# Fitting a two-helix minibinder to a DUF433 protein

How do you cover a surface where leucines and a phenylalanine sit among serines, glutamates and arginines? A binder must bury the greasy groups while giving the polar ones partners to replace water. That is the problem posed by our target, a DUF433 domain-containing protein from the Bacteroidota/Chlorobiota group.

Target sequence: MSEQELLSRIKIVPGVCGGRPTVRGLRITVSNILELLAGGMTELKILEEYPYLEREDIQACLNYASRLSSFSSEPLAATQV

Our 64-residue starting binder: SREILRKKLRIYLITKGAIERNIEELKEKGVLDEETYKNYMELLERLEKSNKELVKIAKEMEKQ

Structure prediction before any mutation:
């Protein structure tokens, strides 16, 4: 799956999760996934516990997060996750 | 601006660690395909370039 196809899974929808980036418009944010990963969960463990998620969703979150870490990706406003 | 920098550095650390752990687990389970590996390695390279930039900016902020 191409990088553009992965990133297409990240949806910012007004009224959903406060307009934060979500996985496919579901009520789970990129930040939610990053917090699970930061707590030591791996891709396979997350998929086991959240059956409505796909491995490409986790890869999309990581791709999106890598783009946010770049300072040049930041407008003068706050970083959105 | 200092808060934004802190957030970007935190995102860097979380993302880098997650990618490294995911690669290792996929290898151990025998399910790491070449496309996934290449994509993750490209992300790690991008993260390291971004981290070098973030460190440079942080040092410039300390100079005043």
């Amino acid at each position: 799956m191409s990088e553009q196809e992965l990133l297409s899974r990240i949806k910012i929808v007004p009224g959903v999760c406060g307009g934060r980036p979500t996985v496919r418009g579901l009520r789970i944010t990129v930040s939610n996934i990053l917090e699970l990963l930061a707590g030591g969960m791996t891709e396979l463990k997350i998929l086991e516990e959240y059956p409505y998620l796909e491995r490409e969703d986790i890869q999309a979150c990581l791709n999106y997060a890598s783009r946010l870490s770049s300072f040049s990706s930041e407008p003068l406003a706050a970083t959105q996750v | 601006s200092r808060e934004i920098l802190r957030k970007k550095l935190r995102i860097y650390l979380i993302t880098k660690g997650a990618i490294e752990r995911n690669i290792e687990e996929l290898k151990e389970k025998g399910v790491l395909d070449e496309e996934t590996y290449k994509n993750y390695m490209e992300l790690l390279e991008r993260l390291e370039k971004s981290n070098k930039e973030l460190v440079k900016i942080a040092k410039e902020m300390e100079k005043q």

Every structure and outcome here is computed, and none is measured. Each mutant is made from the current lead and compared with it. I will label target residues as such; all others belong to the binder.

## 1. I11R/D33N

I11, in helix 1, rests against target A65 and L68, while loop residue D33 forms a salt bridge with target R55. With I11R/D33N, the modelled interface deteriorates sharply. R11 keeps the same neighbours, but N33 loses the bridge. That loss, or putting charge on a nonpolar patch, could be responsible.

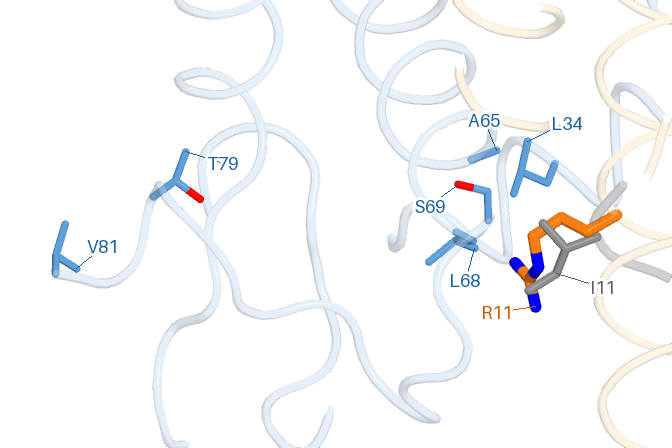
I11R, with the old side chain gray, the new one orange, and target residues including A65 and L68 blue. These views use one predicted model apiece and draw its polar contacts as dashes; a bond that most other predictions lack is treated as absent in the text.

## 2. L26Y/L43N

L26 in helix 1 touches target L44; L43 in helix 2 touches target L62 and N63. L26Y/L43N is computed to be favorable and becomes the current lead. Y26 adds a hydrogen bond to target E43, and N43 one to target N63. Both plausibly suit their partly polar surroundings.

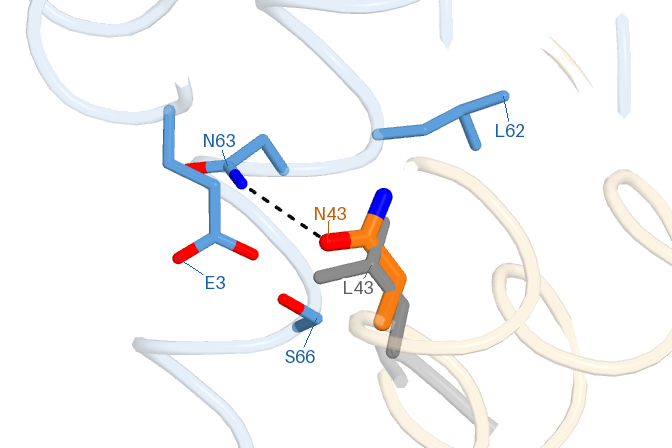
L43N beside target L62, N63 and S66.

## 3. Y12F/R46V

Y12 in helix 1 grazes target S69. R46 in helix 2 pairs with target E3, hydrogen-bonds to target S66 and lies against target R67, a like charge. The predicted effect of Y12F/R46V is strongly negative. F12 has no lasting contact and V46 merely touches target S66, suggesting that arginine's polar contacts are missed.

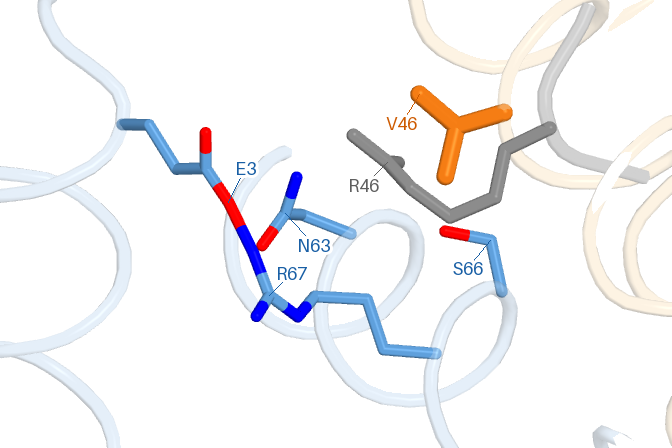
R46V with target E3, S66 and R67.

## 4. Y26L

Now Y26, which contacts target E43 and L44, reverts to leucine. This is predicted to impair binding severely. Leucine reaches only target L44, so tyrosine's contact with the glutamate appears valuable in this background.

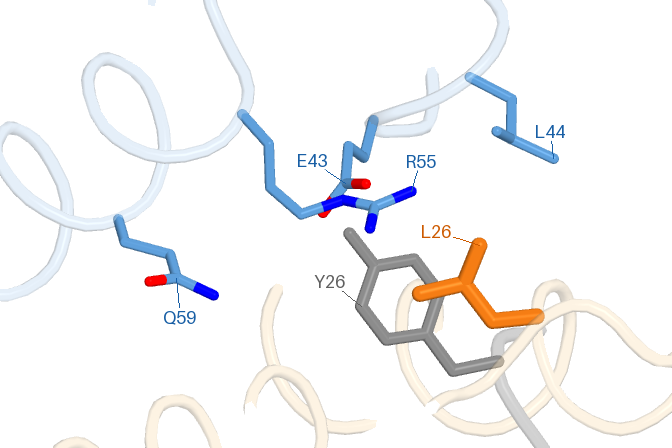
Y26L near target E43 and L44.

## 5. Y12F

Y12F alone removes the hydroxyl from the ring that skims target S69. The predicted effect is neutral, and the current lead stays. F12 skims the same serine. This points toward R46V as the damaging half of mutant 3.

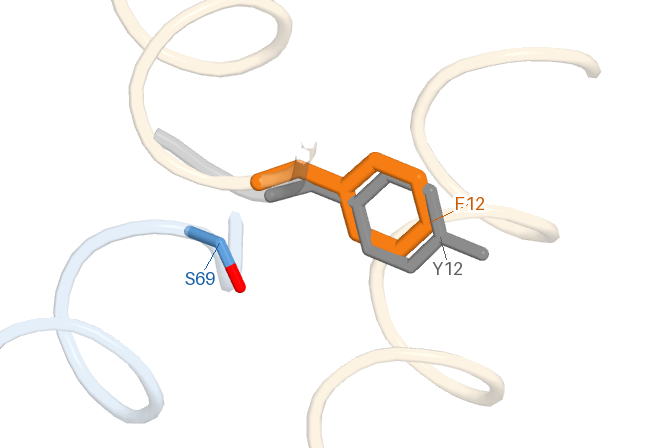
Y12F beside target S69.

## 6. N39V/R46T

N39, in helix 2, hydrogen-bonds to the backbone of target M1, and R46 bridges to target E3. N39V/R46T is computed to be highly unfavorable. V39 instead touches target Q59, while T46 offers target E3 an uncharged hydrogen bond. Either change may loosen the hold on the target's N-terminus.

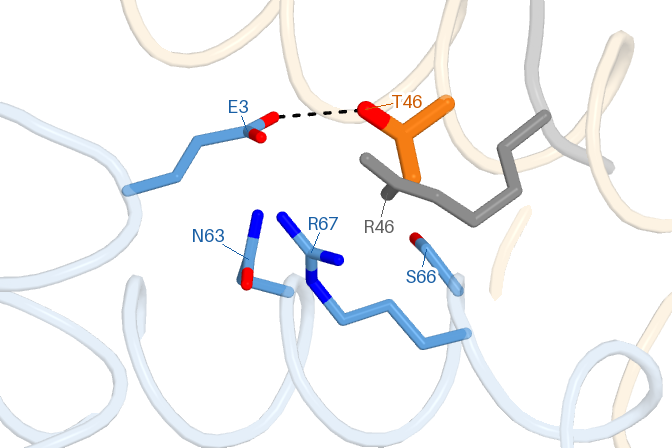
R46T with target E3, S66 and R67.

## 7. T15I/R46K

T15, in helix 1, nestles among target L62, A65 and S66; R46 spans target E3, S66 and R67. With T15I/R46K, the modelled interface deteriorates greatly. I15 keeps its neighbours, but K46 retains only the salt bridge. Extra bulk at 15 or lysine's sparser contacts could explain it.

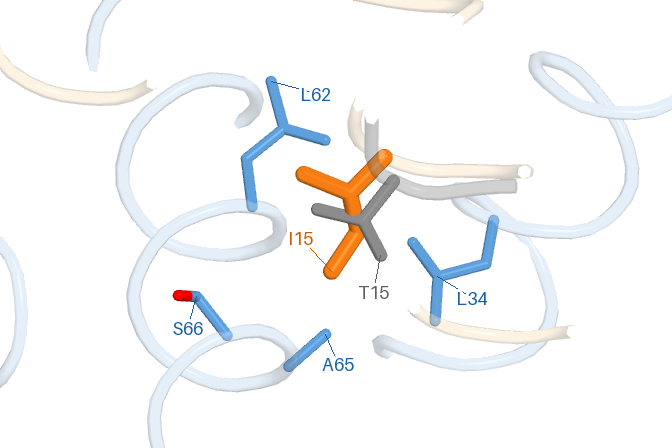
T15I among target L62, A65 and S66.

## 8. R46K/L47H

Here R46, the partner of target E3, changes alongside L47, which leans on target S66. R46K/L47H is predicted to impair binding. H47 hydrogen-bonds to that serine, but K46 has no stable partner, and the new bond apparently cannot compensate.

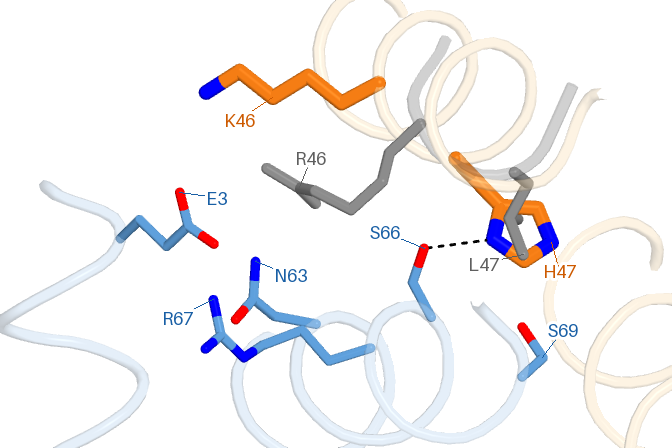
R46K/L47H near target E3, S66 and R67.

## 9. R46H

What about R46H alone, changing the side chain that reaches target E3, S66 and R67? The predicted effect is strongly negative. H46 touches only target R67, and the distant bridge from D33 to target R55 also disappears. In this setting, histidine seems unable to reach arginine's other partners.

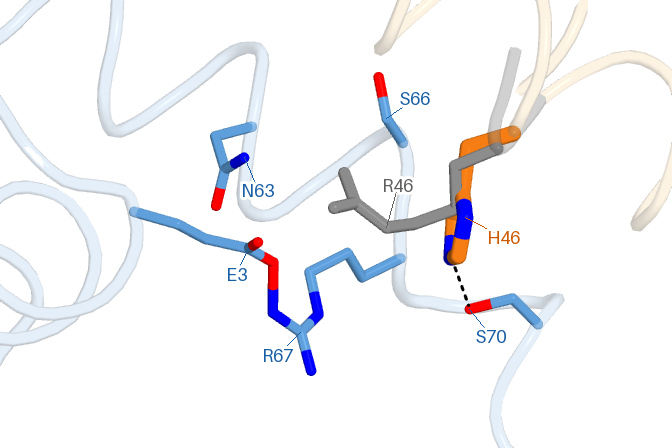
R46H with target E3, S66, R67 and S70.

## 10. K8Y/L54F

K8 in helix 1 hydrogen-bonds to the backbone of target L68 and S70, while L54 in helix 2 meets target F71. K8Y/L54F is computed to be very unfavorable. Y8 loses both bonds, and F54 scarcely reaches target F71. Lysine probably suits those backbone carbonyls better, although either mutation could be at fault.

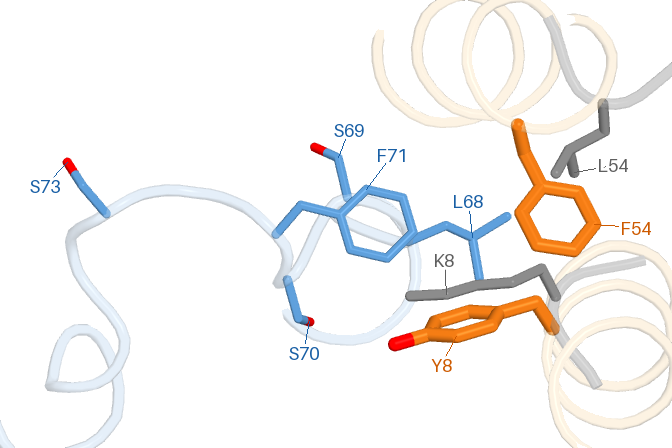
K8Y/L54F around target L68, S70 and F71.

## 11. A18M

A18, in helix 1, sits against target L37. A18M is predicted to impair binding greatly. Methionine reaches target L34, L37, A38 and L62, but I11, I14 and T15 lose contacts. The larger side chain may prop its own helix away from the surface.

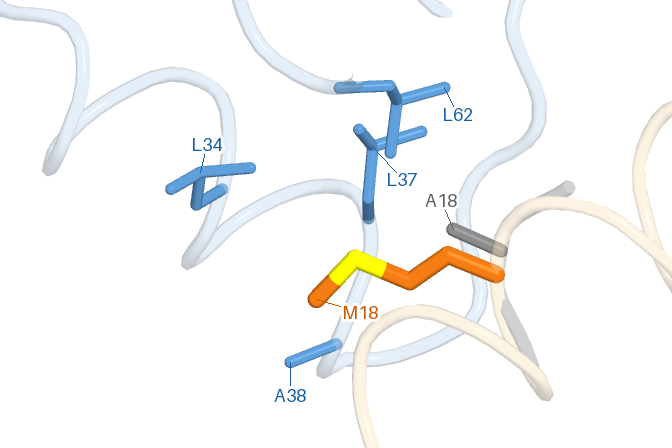
A18M among target L34, L37, A38 and L62.

## 12. T15A/N43A

T15 contacts target L62, A65 and S66, and N43 hydrogen-bonds to target N63. With T15A/N43A, the modelled interface improves, and this becomes the current lead. Both alanines make only glancing contact, yet A18 now meets target L62 and N39 meets target L6. Smaller side chains may let the helices settle closer, though we cannot divide the credit.

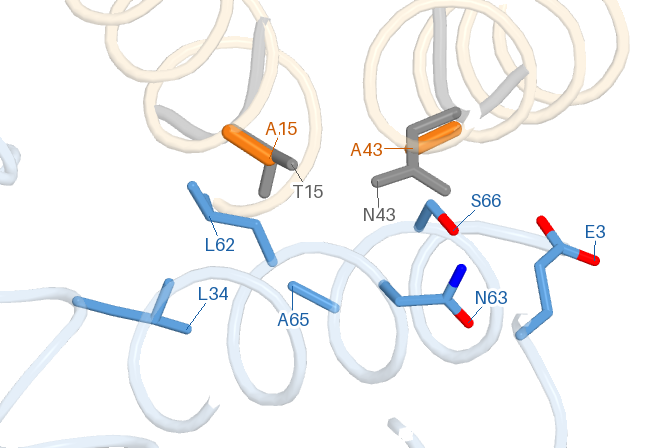
T15A/N43A facing target L62, N63, A65 and S66.

## 13. N22S/Y40S

N22 in helix 1 hydrogen-bonds to the backbone of target E43. Y40 in helix 2 bonds to that glutamate's side chain and covers target Q59 and L62. The predicted effect of N22S/Y40S is sharply negative. S22 still bonds to the glutamate, but S40 loses touch, so the missing ring is a likely cause.

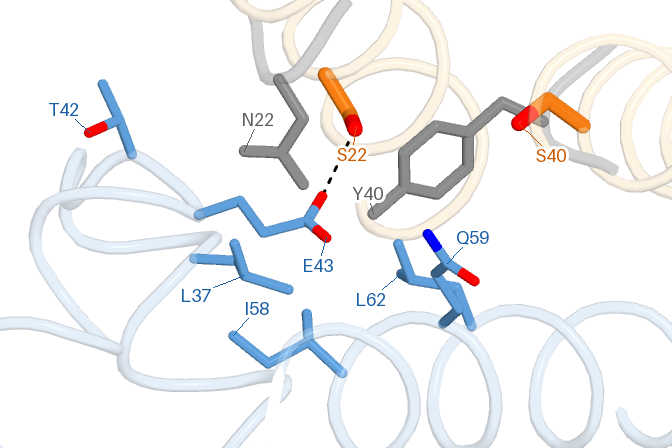
N22S/Y40S around target E43, Q59 and L62.

## 14. L47A

L47A trims the leucine lying against target S66. It is computed to be unfavorable. Alanine still touches the serine, but R46 loses its hydrogen bond there, suggesting that leucine helps position its neighbour.

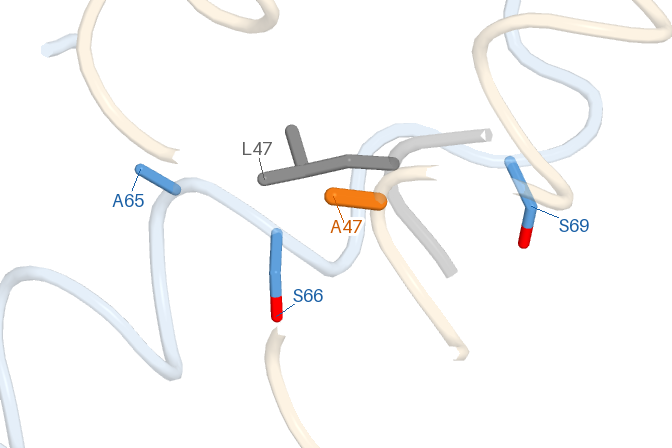
L47A beside target A65, S66 and S69.

## 15. R46H

R46 still engages target E3, S66 and R67, now with alanines at 15 and 43. Here R46H is predicted to improve binding, and it joins the current lead. H46 hydrogen-bonds to target E3 and R67 and rests on target S66. Only the alanines distinguish this from mutant 9. They may bring histidine within reach, where, probably uncharged, it avoids arginine's repulsion from target R67.

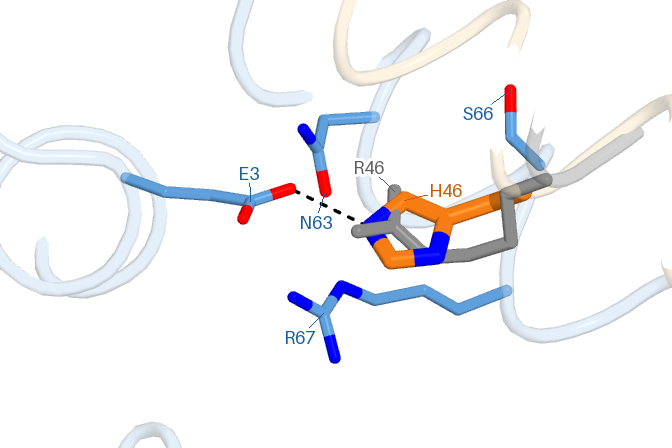
R46H with target E3, N63, S66 and R67.

## 16. Y26L

Y26 still bonds to target E43 and touches target L44. With Y26L, the modelled interface holds about steady, and the current lead keeps tyrosine. Leucine loses the glutamate just as in mutant 4, so its contacts do not explain the difference. Perhaps the intervening mutations make that bond dispensable.

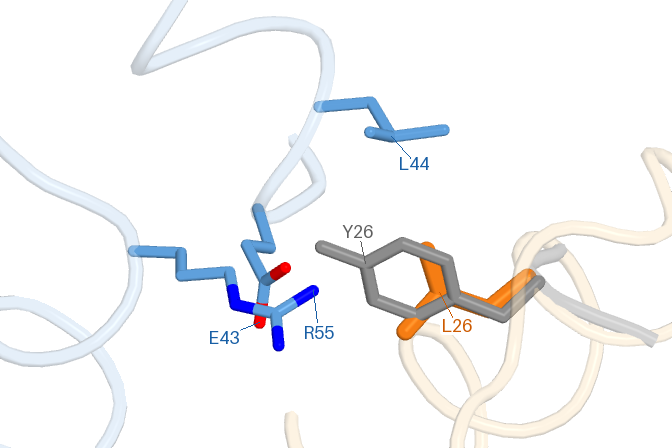
Y26L near target E43, L44 and R55.

## 17. T36N

T36, early in helix 2, hydrogen-bonds to target Q59. The predicted effect of T36N is negative. Asparagine keeps that bond and adds contact with target R55, but A18 and Y40 both lose target L62. A local gain apparently costs hydrophobic packing elsewhere.

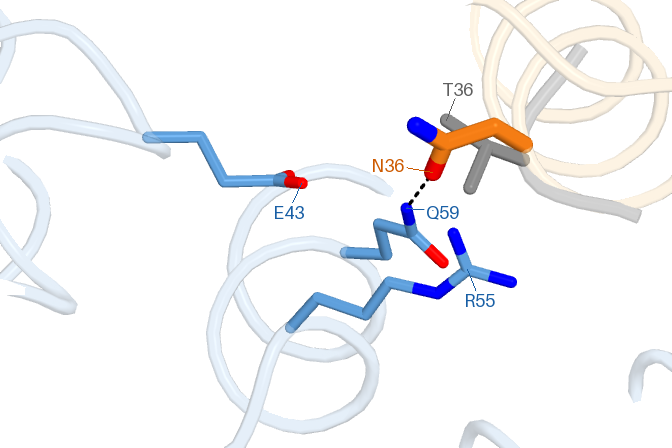
T36N beside target R55 and Q59.

## 18. Y40F/A43L

Y40 bonds to target E43 and covers target Q59 and L62; A43 touches target N63 and bonds through its backbone to target S66. With Y40F/A43L, the modelled interface deteriorates severely. F40 merely touches the glutamate, while L43 lies on target Q59 and N63. The missing hydroxyl, the restored bulk or both may be responsible.

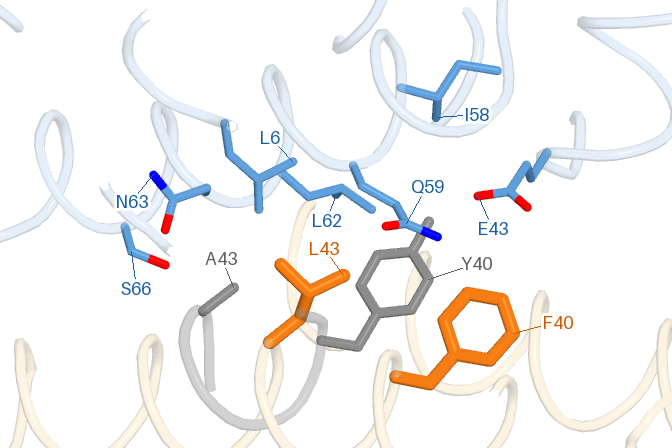
Y40F/A43L among target E43, Q59, L62 and N63.

## What this target asks of a binder

The best design is mutant 15, which carries T15A/L26Y/L43A/R46H and is predicted to improve binding greatly over the start.

Its sequence: SREILRKKLRIYLIAKGAIERNIEEYKEKGVLDEETYKNYMEALEHLEKSNKELVKIAKEMEKQ

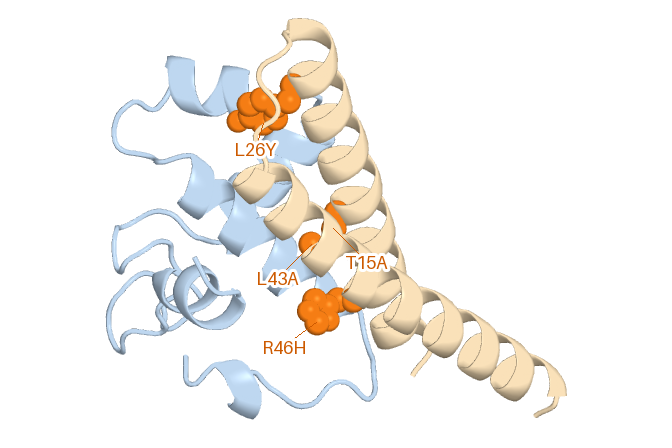
The final complex, with the target pale blue, the binder pale orange and side chains that differ from the start as orange spheres.

The predictions favor nonpolar side chains over two patches. I11, I14, A18 and I19 cover target L34, L37, A38, L62, A65 and L68, while I4, L5, L54 and I57 gather around target F71. Many of these roles rest on the modelled structure alone.

Around those patches, they favor matched polar partners: lysine at 8 for the target backbone, aspartate at 33 for target R55, threonine at 36 for target Q59, and tyrosine at 40 for target E43. Tyrosine at 26 matters in an earlier background but little in the final one. Position 46 does best when it engages target E3, S66 and R67 together, with arginine before 15 and 43 become alanine and with histidine afterward.

Finally, the predictions favor keeping 15, 18 and 43 small, and they argue against trimming Y40 or L47. Avoid bulk that wins contacts for one residue at its neighbours' expense, and judge each side chain in the background it will occupy.